Mutating a minibinder against a viral resolvase

Target, a viral resolvase: MIWELHTMLESKIEKDSVAEAKKYGWFSFKVVSPNFRGAPDRAFIKDGMTVYIEYKQLGKKPTPLQSKVHQIFLDHGVTVHIATSVNETMEILNNEVN

Starting binder: MTEDELFEILEEFLRQFRRAQRELQREQRRRRRARRRGADNGRRERVFRRAIRRLQRIWYAIQQAIRELEEA

In silico complex, binder last:
């Protein structure tokens, strides 16, 4: 029950972020399938840019193993951003445009 | 499997993931150009969606490996 509620909240943040980003021309797709098993992850694409965002509730942090995986992503030129709100998503996406 | 072995696999996977990412970006640009000309066709849409599904399958496998290591 509690795990399912946390997953649903992160999924709502993801869905709302997708809707907002779409207004500004971002195409996106869910990277993880099936949706039930993990933190929602999306890739956003616009004008030759690809931005990868992992959604978490406010106050939650990546595990130590996830942090090591994120660093390996960064070493290969893929920044994994963490967002806890629609506003944070739009800040991330706007920074990539500039 | 050890963390070092996982990280070696992740590095090879990420090289392939970045190559697929660049192809998706090229296909997205082609798709937008085709729509501007009114020459939208299902072939380019199918190619684009196939690339997305490949990325999804690869990423799912990585997430499962991470979970297995964290449960050990």
């Amino acid at each position: 029950m509690i795990w399912e509620l946390h997953t649903m909240l992160e999924s709502k943040i993801e869905k709302d972020s997708v809707a907002e980003a779409k207004k500004y021309g971002w195409f996106s797709f869910k990277v993880v399938s099936p949706n039930f098993r993990g933190a929602p992850d999306r890739a956003f694409i616009k004008d030759g840019m690809t931005v990868y965002i992992e959604y978490k509730q406010l106050g939650k942090k990546p595990t130590p193993l996830q942090s090591k995986v994120h660093q390996i992503f960064l070493d290969h030129g893929v920044t994994v951003h963490i967002a806890t709100s629609v506003n944070e998503t739009m800040e991330i996406l706007n920074n990539e445009v500039n | 499997m050890t963390e070092d072995e996982l990280f070696e696999i992740l590095e090879e996977f990420l090289r392939q993931f970045r190559r697929a990412q660049r192809e998706l970006q090229r296909e997205q640009r082609r798709r937008r150009r085709a729509r501007r000309r009114g020459a939208d066709n299902g072939r380019r849409e199918r190619v684009f969606r196939r690339a997305i599904r490949r990325l999804q399958r690869i990423w799912y496998a990585i997430q499962q490996a991470i979970r297995e290591l964290e449960e050990a």

All structures and outcomes here are computed, so every statement about binding is a prediction rather than a measurement.

What do Q25E and Q28L do to the starting binder, our first working design?

Prediction: The mutant is expected to bind more weakly. Binder Q25 hydrogen-bonds to target T50 and the G48 backbone, while binder Q28 grazes target F27 and I45. The mutant has no reliable pose, and neither mutation can yet be singled out.

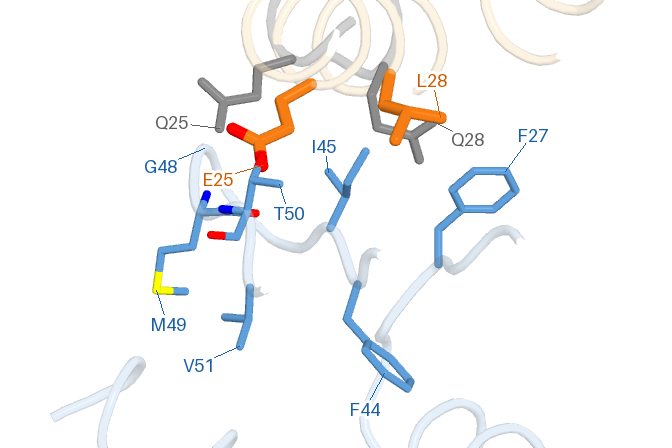
Q25E and Q28L on the earlier pose near target F27, I45, G48 and T50, with old side chains gray, new ones orange and target residues blue. The close-ups each come from a single predicted structure, whose polar contacts are dashed; the description keeps to bonds found in a majority of the models.

How do L14M and F48W fare together?

Prediction: The calculation disfavors them. Binder L14, in the first helix, packs against target I72, F73 and H76; binder F48, in the second, meets target F27. The longer replacements may fit less well, but their placement is uncertain.

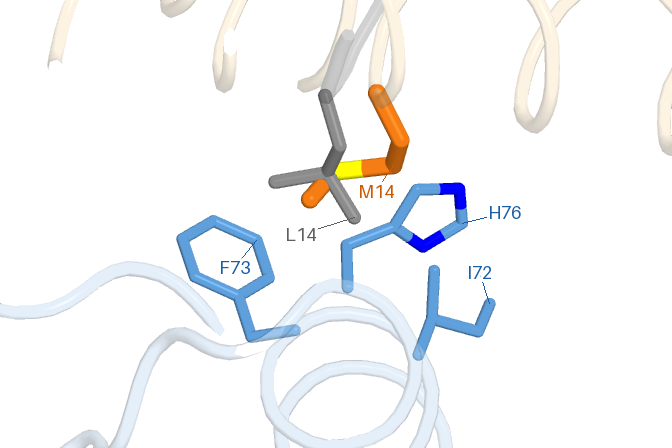
L14M with target I72, F73 and H76.

What about Q28L alone?

Prediction: A weaker binder is expected. Leucine might seem suited to target F27 and I45, but it gives up glutamine's ability to hydrogen-bond. Without a dependable pose, the cause stays open.

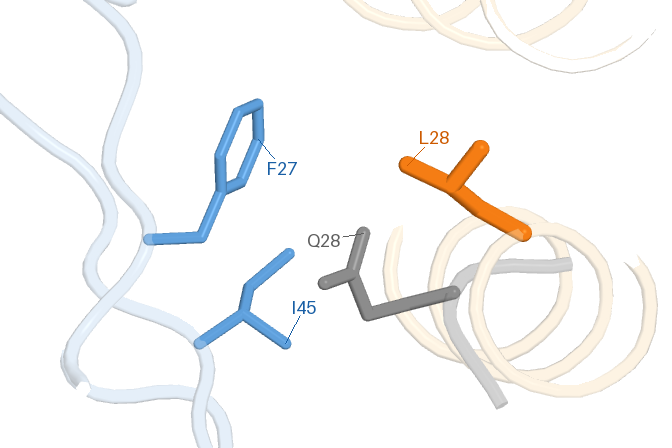
Q28L on the earlier pose beside target F27 and I45.

What happens with Q28M and W59H?

Prediction: This pair is disfavored and cannot be placed confidently. Binder W59 packs against target V31, Y52 and F73 and hydrogen-bonds to D41. Histidine would cover less of that hydrophobic surface, though Q28M could also contribute.

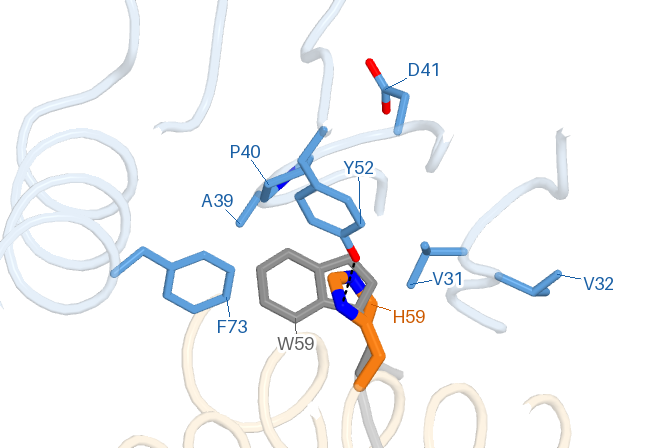
W59H among target V31, D41, Y52 and F73.

How does E70L compare?

Prediction: Expected binding is about unchanged, so the working design stays. Binder E70 rests against target L65, a plausible partner for leucine, but the model is too uncertain to show new contacts.

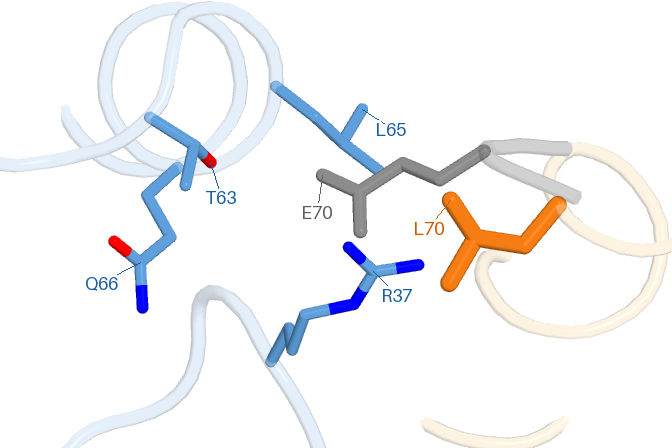
E70L near target R37 and L65.

What does Q25E do alone?

Prediction: It is expected to be a stronger binder and becomes the working design. Glutamate keeps the hydrogen bond to target T50 and adds one to its backbone, which suits a carboxylate acceptor. Binder Q28 takes over the bond to the target's G48 backbone, and binder R29 packs on G48. This points to Q28L as the liability in the earlier pair.

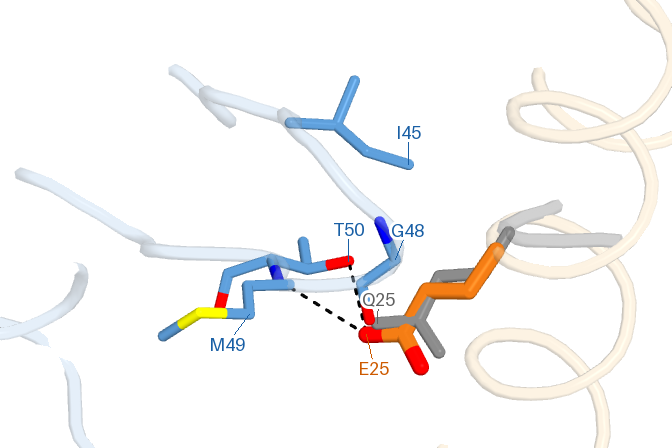
Q25E with target I45, G48, M49 and T50.

What follows from adding E11R and A61Q?

Prediction: The calculation favors this mutant, and both mutations are carried forward. Binder E11 touched target H76; the longer arginine also reaches I72, and binder R18 gains contact with target H76 and G77. Binder position 61 makes no lasting contact either way, so E11R is the likelier contributor, though it is not isolated.

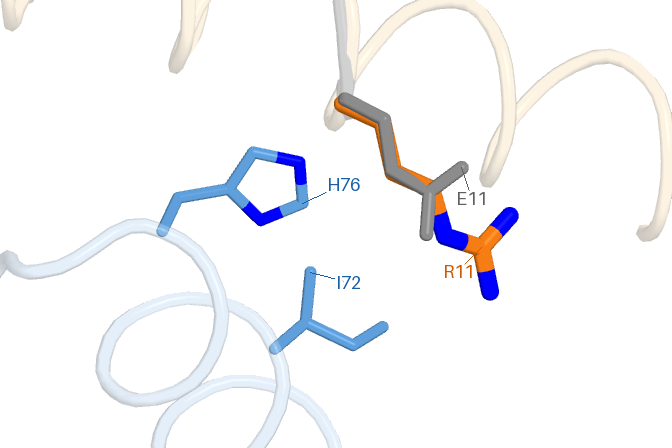
E11R beside target I72 and H76.

What is the effect of L14H?

Prediction: A much weaker binder is expected, with no reliable pose. Binder L14 nestles against target I72, F73 and H76, and a polar ring probably suits this largely hydrophobic site poorly.

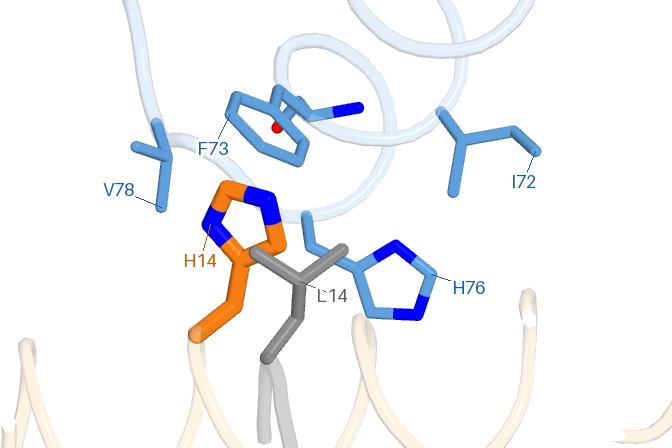
L14H on the earlier pose among target I72, F73, H76 and V78.

And L14E?

Prediction: It too is strongly disfavored. No pose is trustworthy, but burying a carboxylate in leucine's place would mean shedding water at considerable cost.

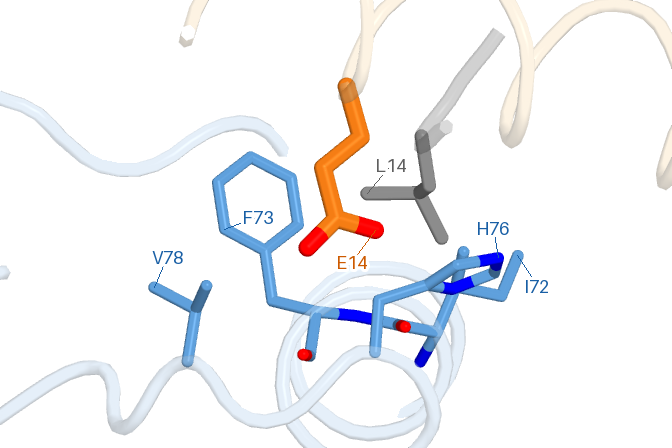
L14E among target I72, F73, H76 and V78.

How do R11D and F48Y perform?

Prediction: The mutant is expected to bind more weakly, and its pose shifts. Binder D11 hydrogen-bonds to target H76 but lacks arginine's packing on I72. Binder Y48 leaves target F27 and only brushes I45, D47 and G48, while binder L24 loses target F29. New hydrogen bonds apparently do not repay the lost packing; either mutation could be responsible.

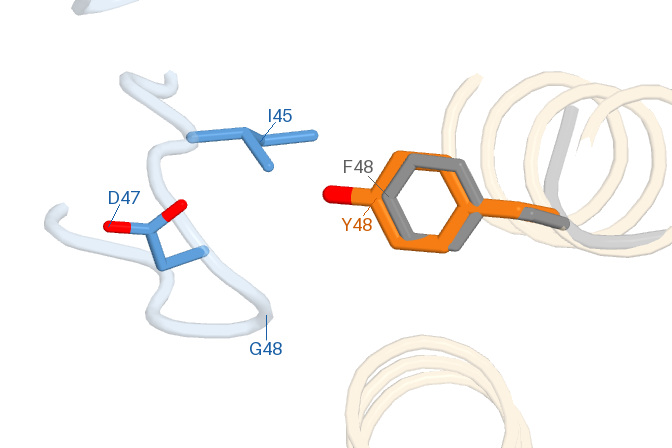
F48Y near target I45, D47 and G48, with the old binder laid onto the new pose.

What does E70D change?

Prediction: The calculation disfavors it. Aspartate still touches target L65 and forms a salt bridge with R37, but binder L69 loses target L65, binder I66 loses F73, and binder R18 loses H76. The shorter side chain may gain its bridge at the expense of packing elsewhere.

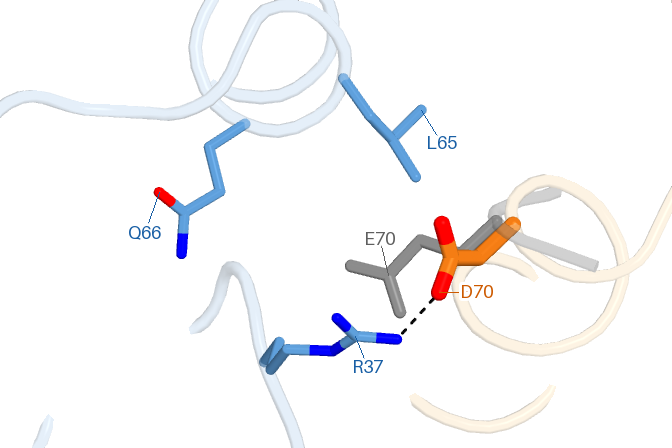
E70D with target R37, L65 and Q66.

How does E25Y fare?

Prediction: Much weaker binding is expected. Tyrosine keeps only the contact with target G48, giving up glutamate's hydrogen bonds to T50, and binder R18 loses target H76, G77 and V78. The bulky ring seems unable to replace this polar anchor.

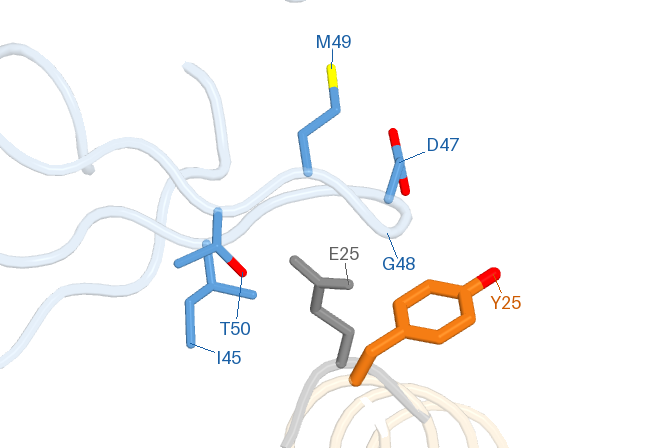
E25Y near target I45, G48 and T50.

What about Y60F?

Prediction: The calculation is essentially indifferent, and Y60 is kept. Binder Y60 leans on target F36, whereas phenylalanine makes no lasting contact, suggesting that this interaction contributes little.

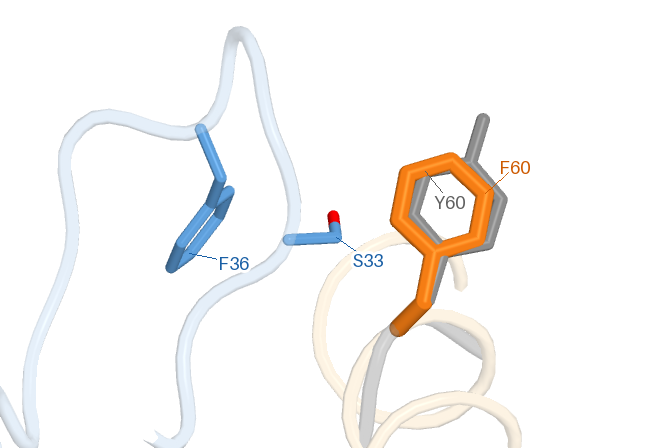
Y60F near target S33 and F36.

What comes of F17L with R49Y?

Prediction: This is expected to be a much stronger binder and becomes the working design. Binder L17 keeps phenylalanine's contact with target V78 but releases Y52, and binder W59 now packs on both. Binder Y49 reaches target F27, where arginine had no lasting partner. Leucine may make room for tryptophan while tyrosine adds aromatic packing, but their shares cannot be separated.

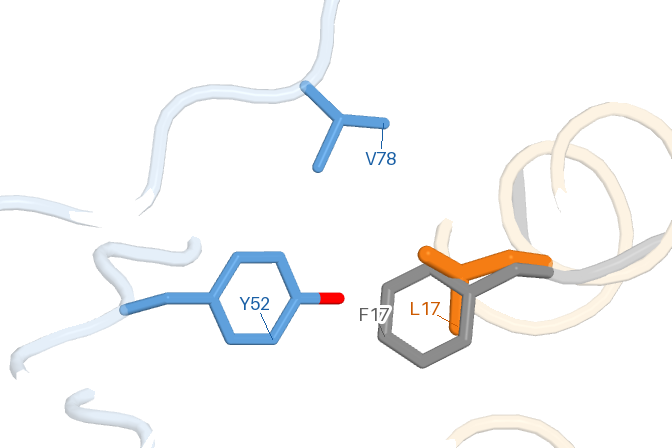
F17L beside target Y52 and V78.

What happens with L14K and E25Q?

Prediction: The pair is strongly disfavored and has no dependable pose. Lysine brings charge to the site formed by target I72, F73, H76 and V78, while E25Q undoes the earlier favored change beside target T50. Both plausibly contribute.

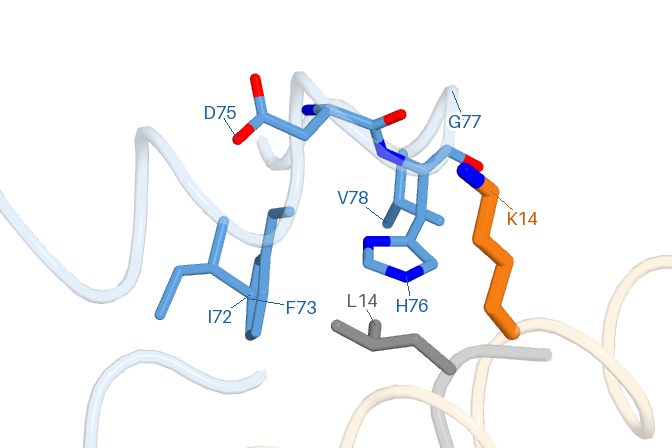
L14K on the earlier pose among target I72, F73, H76 and V78.

How does I52Q compare?

Prediction: A weaker binder is expected. Binder I52 spans target F27 and F29; glutamine touches only F29, and binder Y49 also loses F27. These rings appear to need a hydrophobic partner that reaches both.

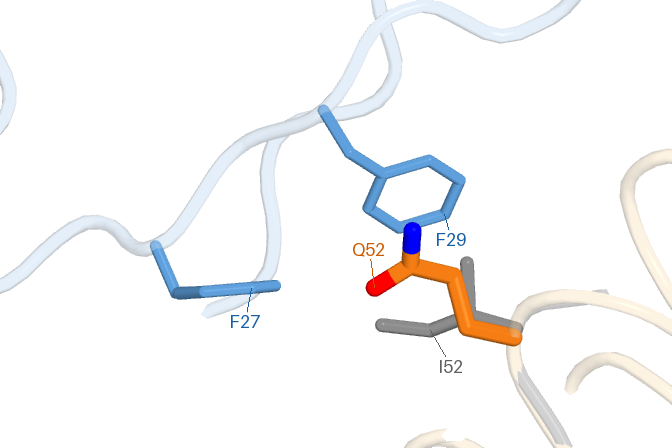
I52Q with target F27 and F29.

What do F7M and L24D do?

Prediction: The calculation strongly disfavors them and finds no reliable pose. Binder F7 covers target L65, K68 and I72, and binder L24 packs against target F29 and I45. Aspartate on that hydrophobic surface looks costly, though losing the F7 ring may matter too.

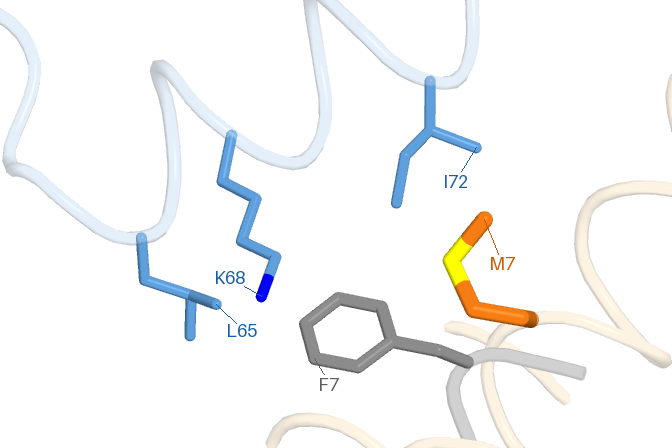
F7M on the earlier pose beside target L65, K68 and I72.

What is the result of I52V and Q63F?

Prediction: The mutant is expected to bind more weakly. The smaller binder V52 keeps target F29 but misses F27. Binder F63 packs on target F36 and A39 but cannot make glutamine's hydrogen bonds to the P34 and F36 backbone. Either loss could explain the result.

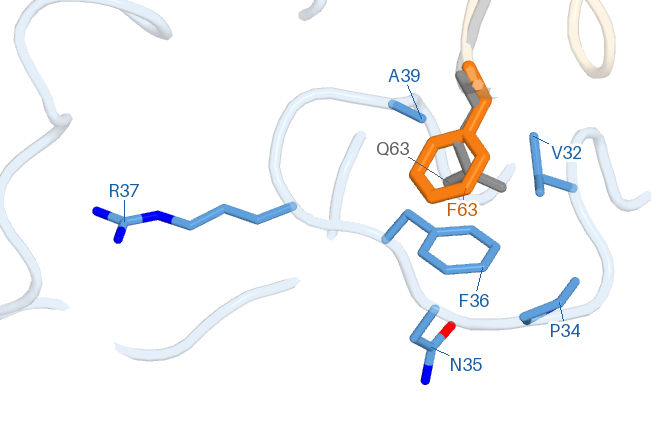
Q63F beside target P34, F36, R37 and A39.

The best design overall carries E11R, F17L, Q25E, R49Y and A61Q. It has a confidently modelled interface and is expected to bind much more strongly than the start.

Final binder: MTEDELFEILREFLRQLRRAQRELEREQRRRRRARRRGADNGRRERVFYRAIRRLQRIWYQIQQAIRELEEA

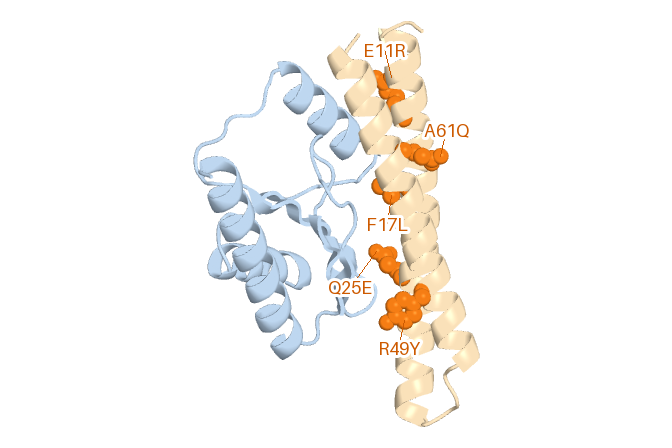
The final complex, with the target pale blue, the binder pale orange and side chains that differ from the start as orange spheres.

Against this target, the predictions favor hydrophobic packing bordered by well-placed hydrogen bonds. Binder position 14 wants leucine against target I72, F73, H76 and V78, and position 52 wants isoleucine spanning F27 and F29. Binder F7, L24, F48 and W59 supply further packing, although they were changed only in pairs. The favored combinations include binder L17 beside W59, Y49 on target F27, and R11 along target I72 and H76.

Among polar contacts, the predictions favor binder E25 at target T50, and support keeping binder Q28 and Q63 against the target's backbone. Binder Y60 tolerates phenylalanine, and E70 tolerates leucine better than aspartate. They advise against polar or charged residues on the hydrophobic patches, tyrosine at binder position 25, and trading established packing for a new hydrogen bond or salt bridge.